The target was a DUF2057 family protein from Shewanella.

Target sequence: MKNIFTKKTHHILGITFVICSQLYIGTASATTLKTSENLSVVSVNGRSIPSYEKIEVSTEKALIELKYRDNFDTNADDSGNWVTSNSLYLILPFESHKKYELITPTINTEEKARDFIKAPTIQLLVNGHPTGEYKLESQSELFTRMLIGTL

Starting binder sequence: DEEREEFLEEIYRLAEKLDEYMFRELVALELAAEREEDEEGAERLREIIEELKESAIRVRAMMALIEDAIEEIEEEEEEEEEEEED

Folding the sequences together gives this model.
């Protein structure tokens, strides 16, 4: 006889228990990630992220998928000139109870935006303190590094 | 031929999707291997990772060959048009 009763009722109760246990343990500050307005987090470890200003992350190494997007109005006749990148990737080791921020340089023109996309470098802040600059990589660049044996 | 070029372009798009899928799977496997506490399990994951990396290199080589074939067809079409005008 199959365990038909376990498919719906036990899964729901088990999910609720795990969620409650996580909330109970996680009342301390979570590790978070946020970005400049012109940079959005698309996914973390391949899992799509809803549009939030702050994202809770696991305390482990993670692949961050980002997209750059900004609008540069030139006059009142324009609805705007959007500059958008393809997906950009960064691998970060997240420590517990830290606030991570990814900050683009000042990009106030369409020309600077296109230059940024060609060689995108961002600043990483940890709890508000600069820790260095990091290059964002295209899928092709990161994949090539992986295939050569570095990650 | 226009039909040959369209066929090759379709295959190229499928190869691009496969390349993307392999990229995501390889990242996930590398991270899983780093987290694996059982040394025998970690070693097995690394063997799978190496096999997938070799396959990814072949997919990329195939994409390059398809690109070359498309360019050759386009060059042939341009030469034929020039000869007709002369």
């Amino acid at each position: 006889m199959k365990n038909i009763f376990t498919k719906k009722t036990h899964h729901i109760l088990g999910i609720t228990f795990v969620i409650c246990s996580q909330l109970y343990i996680g009342t301390a500050s979570a590790t978070t990630l946020k970005t400049s307005e012109n940079l959005s987090v698309v996914s973390v470890n391949g899992r799509s992220i809803p549009s939030y200003e702050k994202i809770e992350v696991s305390t482990e190494k993670a692949l961050i998928e980002l997209k750059y997007r900004d609008n540069f109005d030139t006059n009142a006749d324009d609805s705007g000139n959007w500059v958008t990148s393809n997906s950009l990737y960064l691998i970060l080791p997240f420590e517990s109870h830290k606030k991570y921020e990814l900050i683009t340089p000042t990009i106030n023109t369409e020309e600077k935006a296109r230059d940024f996309i060609k060689a995108p470098t961002i600043q990483l802040l940890v709890n508000g303190h600069p820790t260095g600059e990091y290059k964002l990589e295209s899928q092709s660049e990161l994949f090539t590094r992986m295939l050569i044996g570095t990650l | 031929d226009e039909e040959r070029e369209e066929f090759l372009e379709e295959i190229y798009r499928l190869a691009e999707k496969l390349d993307e899928y392999m990229f995501r799977e390889l990242v996930a496997l590398e991270l899983a291997a780093e987290r694996e506490e059982d040394e025998e399990g970690a070693e097995r994951l690394r063997e799978i990772i190496e096999e997938l990396k070799e396959s990814a290199i072949r997919v990329r080589a195939m994409m390059a060959l398809i690109e070359d074939a498309i360019e050759e067809i386009e060059e042939e079409e341009e030469e034929e048009e020039e000869e007709e005008e002369d």

All structures and binding outcomes described here came from computation, not from experimental measurement.

## Mutant 1: position 23

Swapping F to Q at position 23, in the binder's first helix, was predicted to weaken binding. Neither the starting design nor the mutant could be placed reliably on the target, so no contacts explained the cost of trading an aromatic ring for a polar amide. The starting design remained the current lead.

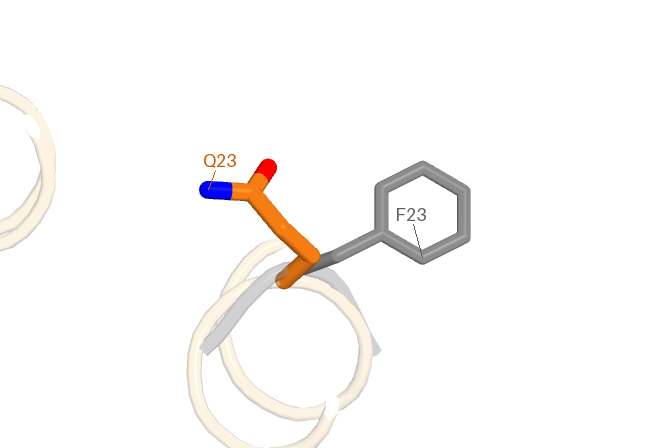
F to Q at position 23, with the old side chain gray and the new one orange; target residues, blue in close-ups, were too distant to be drawn. Dashes in these pictures mark polar contacts in a single prediction; the text follows the consensus of the predictions, so the two can differ.

## Mutant 2: position 27

With V to F at position 27, in the first helix, computed binding went up sharply. The binder now took a defined position, with F27 resting against target N45, K61, A62, L63 and I91. The larger ring probably reached a hydrophobic patch on the target's strands that valine was too short to cover. This mutant became the current lead.

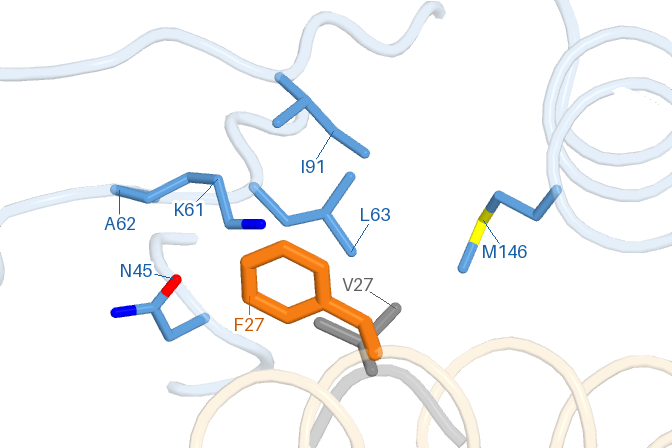
V to F at position 27, with target N45, K61, A62, L63, I91 and M146.

## Mutant 3: position 56

The modelled interface deteriorated on swapping A to G at position 56, in the second helix. Alanine had sat against target F143 and L147, whereas glycine only grazed L147. Removing the methyl group probably left a gap at this nonpolar surface, and glycine may also have loosened the helix. The swap was dropped.

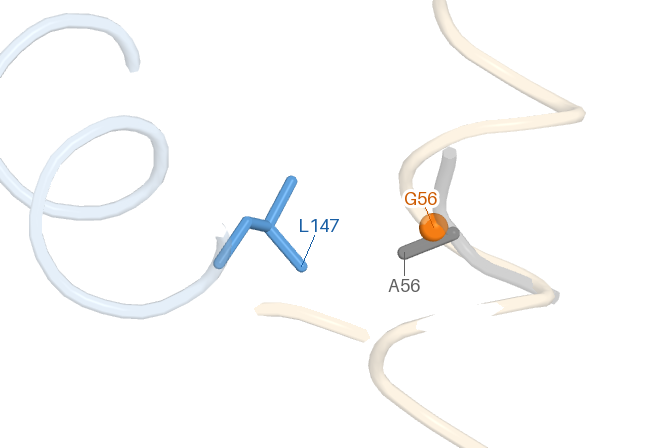
A to G at position 56, beside target L147.

## Mutant 4: position 28

Changing A to K at position 28, in the first helix, left computed binding about level. Alanine had made no lasting target contact, and lysine merely brushed target N45. The binder shifted and its K53 met target T150, without a clear net benefit. The current lead kept A28.

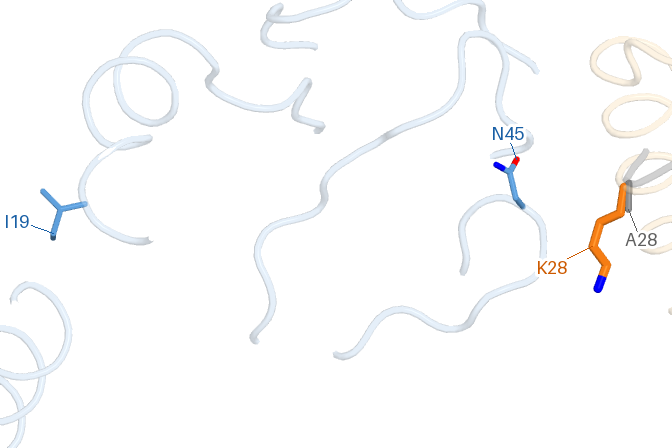
A to K at position 28, with target I19 and N45.

## Mutant 5: position 26

The swap of L to K at position 26, in the first helix, was predicted to weaken binding severely. Leucine had lain against target F143 and M146, and the mutant had no reliable placement. Burying a charge against these nonpolar side chains would be costly, which probably accounted for the loss. L26 was retained.

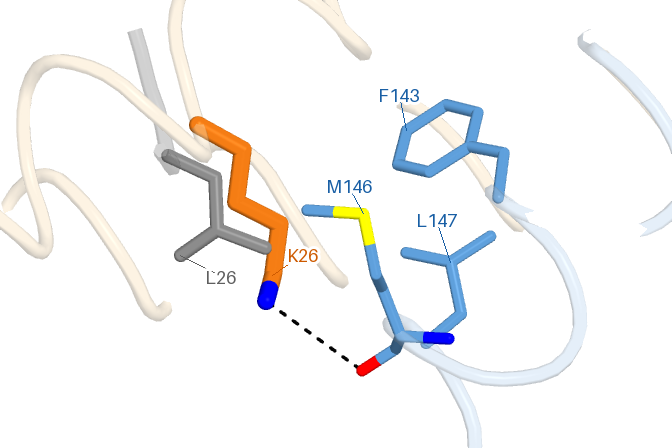
L to K at position 26, with target F143, M146 and L147.

## Mutant 6: position 27

After F to S at position 27, computed binding went down steeply. The ring had covered target N45, K61, A62, L63 and I91, whereas serine gave no dependable binding mode. Together with the original valine, this suggested that the patch needed a large hydrophobic side chain. F27 stayed.

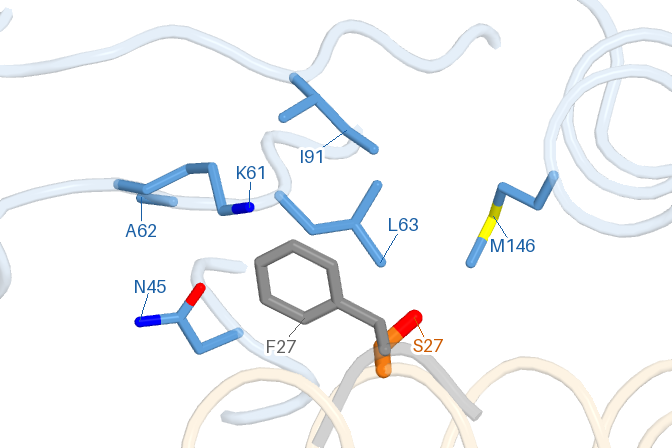
F to S at position 27, overlaid on the earlier complex with target N45, K61, A62, L63, I91 and M146.

## Mutant 7: positions 23 and 25

Combining F to L at position 23 with E to S at position 25, both in the first helix, was predicted to weaken binding. F23 had bridged the target's strands (L63, Y89) and helix (Q139, L142, F143, M146); leucine no longer reached L63 or Q139. Serine lost E25's marginal contact with target I12.

Elsewhere, binder E16 gained a backbone hydrogen bond to target Q139, binder R24 met target G46, and binder E20 approached the similarly charged target E65. Leucine's shorter reach was a plausible cause, but neither swap was tested alone. Both were discarded.

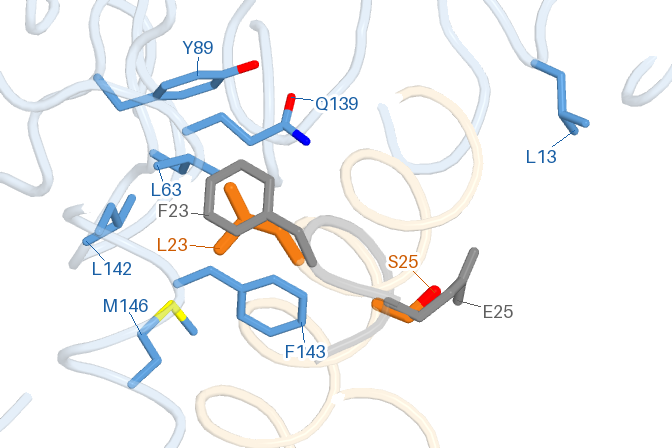
F to L at position 23 and E to S at position 25, with target L13, L63, Y89, Q139, L142, F143 and M146.

## Mutant 8: position 24

The modelled interface improved with R to V at position 24, in the first helix. Arginine had formed a salt bridge with target E65; valine instead settled against G46 in a target loop, and the binder shifted. Because glycine leaves the backbone accessible, a compact nonpolar group may have fitted closely enough to outweigh the lost charge pair. This mutant became the current lead, carrying V24 and F27.

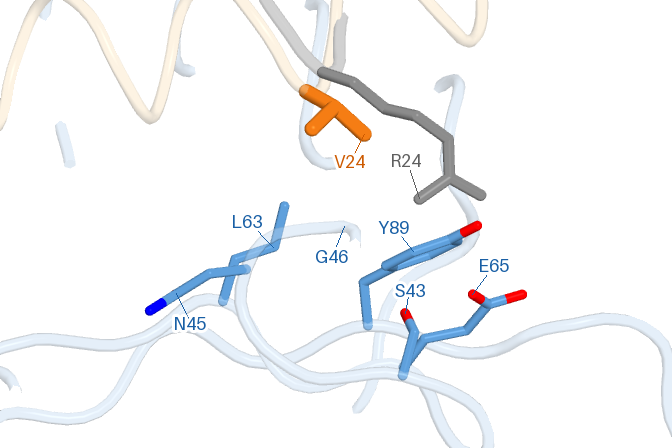
R to V at position 24, with target S43, N45, G46, L63, E65 and Y89.

## Mutant 9: positions 28 and 76

Pairing A to K at position 28 with E to I at position 76 made little difference to computed binding. Lysine again only skimmed target N45, and position 76, in the second helix, had no persistent target contact before or after. Binder V24 lost its contact with target G46, suggesting that this contact was not essential. Neither swap was kept.

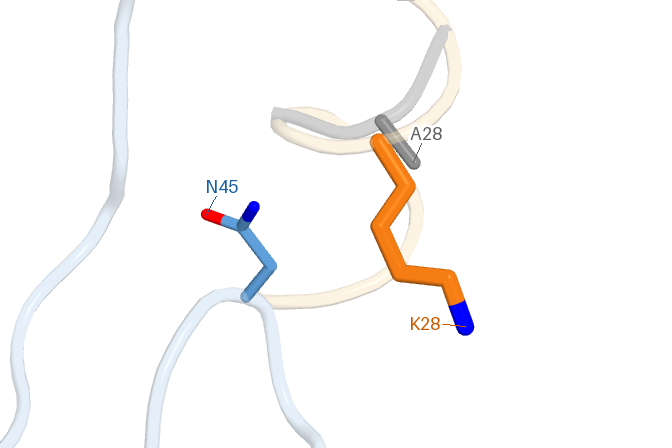
A to K at position 28, beside target N45.

## Mutant 10: positions 23 and 34

With F to S at position 23 and E to K at position 34, both in the first helix, the modelled interface deteriorated drastically. The binder could no longer be placed with confidence. Serine removed the ring that had spanned the target's strands and helix, while lysine reversed the charge that had paired with target K61. Either could have contributed, and both were rejected.

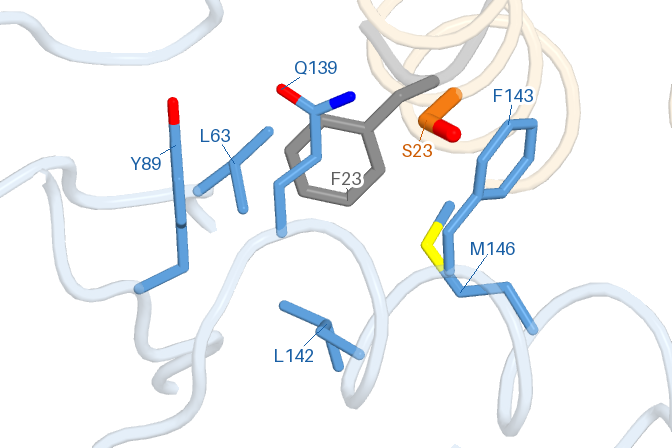
F to S at position 23, overlaid on the earlier complex with target L63, Y89, Q139, L142, F143 and M146.

## Mutant 11: position 56

Swapping A to N at position 56 was predicted to weaken binding greatly. Asparagine kept alanine's contact with target F143 but lost L147. Binder L26 also parted from target M146, and the salt bridge from binder R35 to target E60 broke, although binder K53 gained a hydrogen bond to the M146 backbone. A larger, polar group probably disturbed a tight nonpolar junction. Alanine, which had also outperformed glycine, stayed.

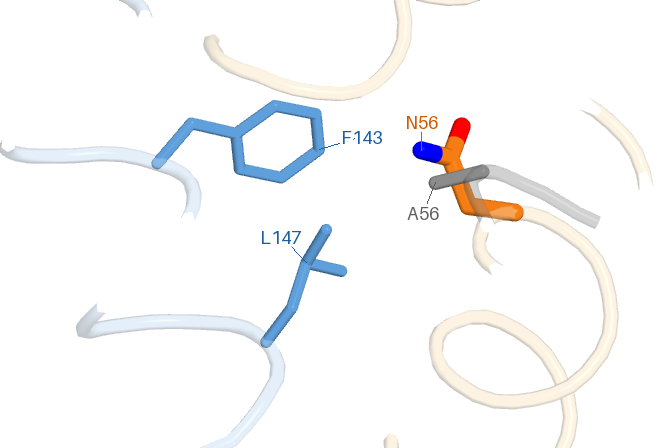
A to N at position 56, with target F143 and L147.

## Mutant 12: position 60

Computed binding went down with R to Y at position 60, in the second helix. Arginine had hydrogen-bonded to target T144 while lying along L147. Tyrosine touched target F143 and L147, but the hydrogen bond disappeared and the binder moved. Arginine's flexible stem and polar tip seemed to suit this mixed surface better than a rigid ring, and R60 was kept.

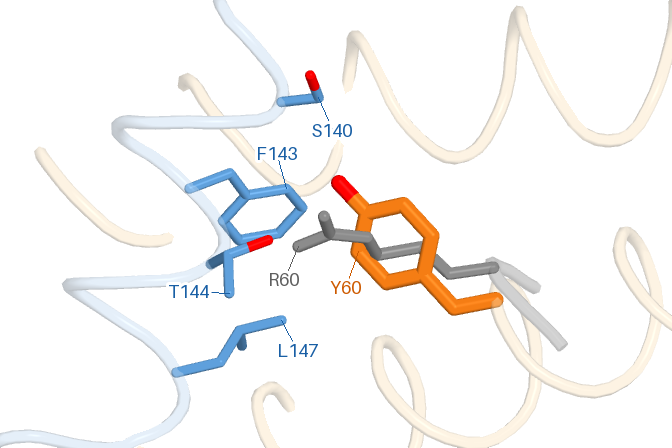
R to Y at position 60, with target S140, F143, T144 and L147.

## Mutant 13: positions 23 and 27

Together, F to Y at position 23 and F to L at position 27 sent computed binding down sharply. The phenylalanines had covered adjoining patches that met at target L63, and the mutant lacked a credible placement. Tyrosine may have forced a hydroxyl into a snug site, and leucine may have underfilled the patch near target I91, but their effects could not be separated. The current lead stood.

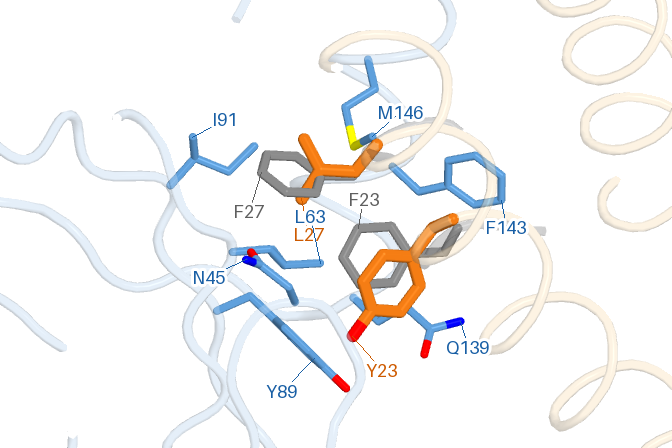
F to Y at position 23 and F to L at position 27, overlaid on the earlier complex with target residues including L63, Y89, I91 and F143.

## Mutant 14: positions 16 and 23

Combining E to N at position 16 with F to M at position 23, both in the first helix, was predicted to strengthen binding. E16 had lacked a stable contact, whereas N16 hydrogen-bonded to target Q139 through both backbone and side chain. Methionine gave up target L63 but kept Y89, Q139, L142, F143 and M146, plausibly because its flexible nonpolar chain adapted to the site.

Binder E20 gained a hydrogen bond to target Y89 while nearing the negative target E65, and binder L31 lost contact with target T59. The new hydrogen bonds may have outweighed these costs, though neither swap could be credited alone. Both entered the current lead.

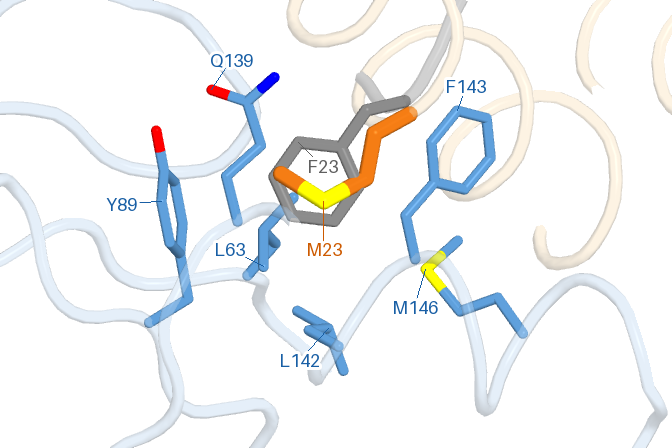
F to M at position 23, with target L63, Y89, Q139, L142, F143 and M146.

## Mutant 15: positions 22 and 23

After M to W at position 22 and M to Y at position 23, the modelled interface deteriorated severely. M22 had leaned on target F143, and M23 had filled the neighbouring site between target Y89 and the helix. No reliable arrangement remained. The bulky rings may have crowded the interface; tyrosine at 23 had now featured in two large losses, though never alone. Both methionines stayed.

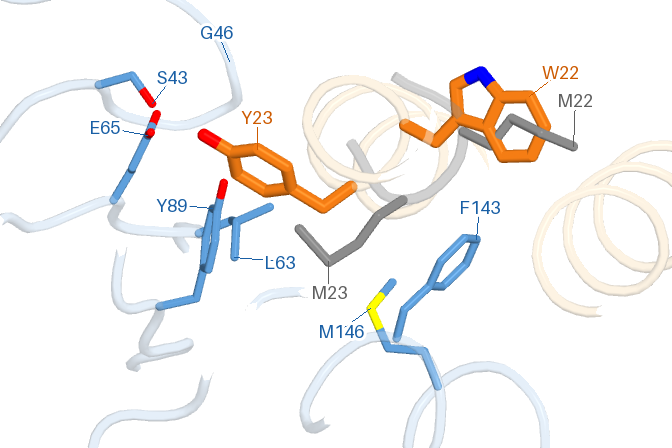
M to W at position 22 and M to Y at position 23, overlaid on the earlier complex with target residues including L63, Y89, F143 and M146.

## Mutant 16: position 19

The swap of D to N at position 19, in the first helix, was predicted to weaken binding. Asparagine still touched target F143 but lost aspartate's hydrogen bond to Q139, perhaps because an amide is a weaker acceptor than a carboxylate. Binder N16 lost its backbone bond to Q139, and binder E20 exchanged packing against that residue for a backbone hydrogen bond. Binder R60 gained packing against target T144, while binder E34 lost its salt bridge to target K61. D19 was retained.

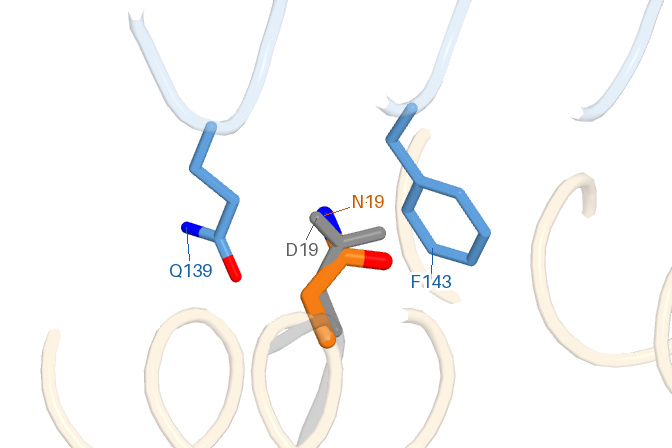
D to N at position 19, with target Q139 and F143.

## Mutant 17: position 34

With E to R at position 34, computed binding went down. The salt bridge to target K61 gave way to a close approach of positive charges, and the binder shifted. Repulsion in place of attraction was the likely cause, and the swap was not adopted.

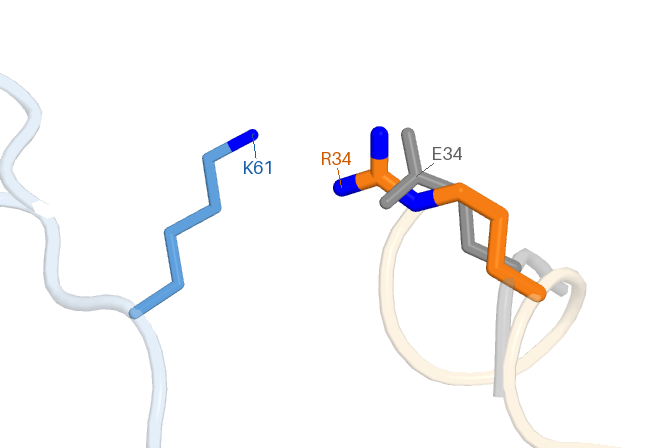
E to R at position 34, beside target K61.

## The best design and the target's preferences

Mutant 14 was the best design overall, with a confidently modelled interface and far stronger predicted binding than the start. It carried E to N at position 16, F to M at position 23, R to V at position 24 and V to F at position 27.

Final binder sequence: DEEREEFLEEIYRLANKLDEYMMVELFALELAAEREEDEEGAERLREIIEELKESAIRVRAMMALIEDAIEEIEEEEEEEEEEEED

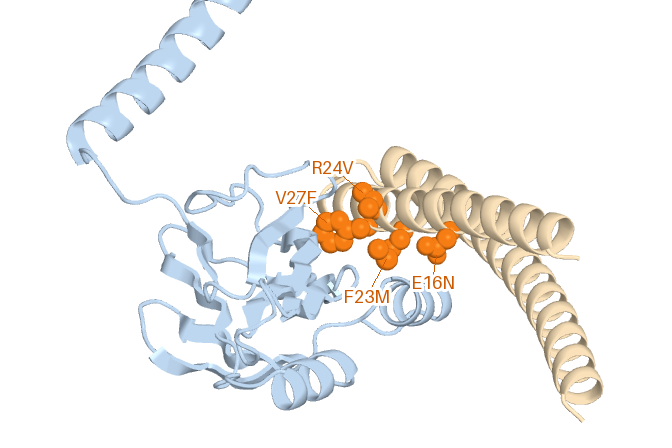
The final complex, with the target pale blue, the binder pale orange and side chains differing from the start as orange spheres.

The predictions favored a hydrophobic core spanning the target's strands and helix. On the binder, this meant phenylalanine at 27 against target L63 and I91, and methionine or phenylalanine at 23 between target Y89 and F143. Binder M22, L26 and the small A56 covered the helical face formed by target F143, M146 and L147, while compact valine at 24 suited the loop at target G46.

Around that core, the predictions favored matched polar partners: binder D19, and possibly N16, for target Q139; binder R60 for target T144; and an acid at 34 for target K61, beside the pairing of binder R35 with target E60. The swaps tried at 28 and 76 offered little. The predictions argued against charge at 26, small residues at 27, polar groups at 23, glycine or asparagine at 56, neutralizing 19, tyrosine at 60 and positive charge at 34. With less certainty, they also disfavored adding bulk at 22 and 23 together.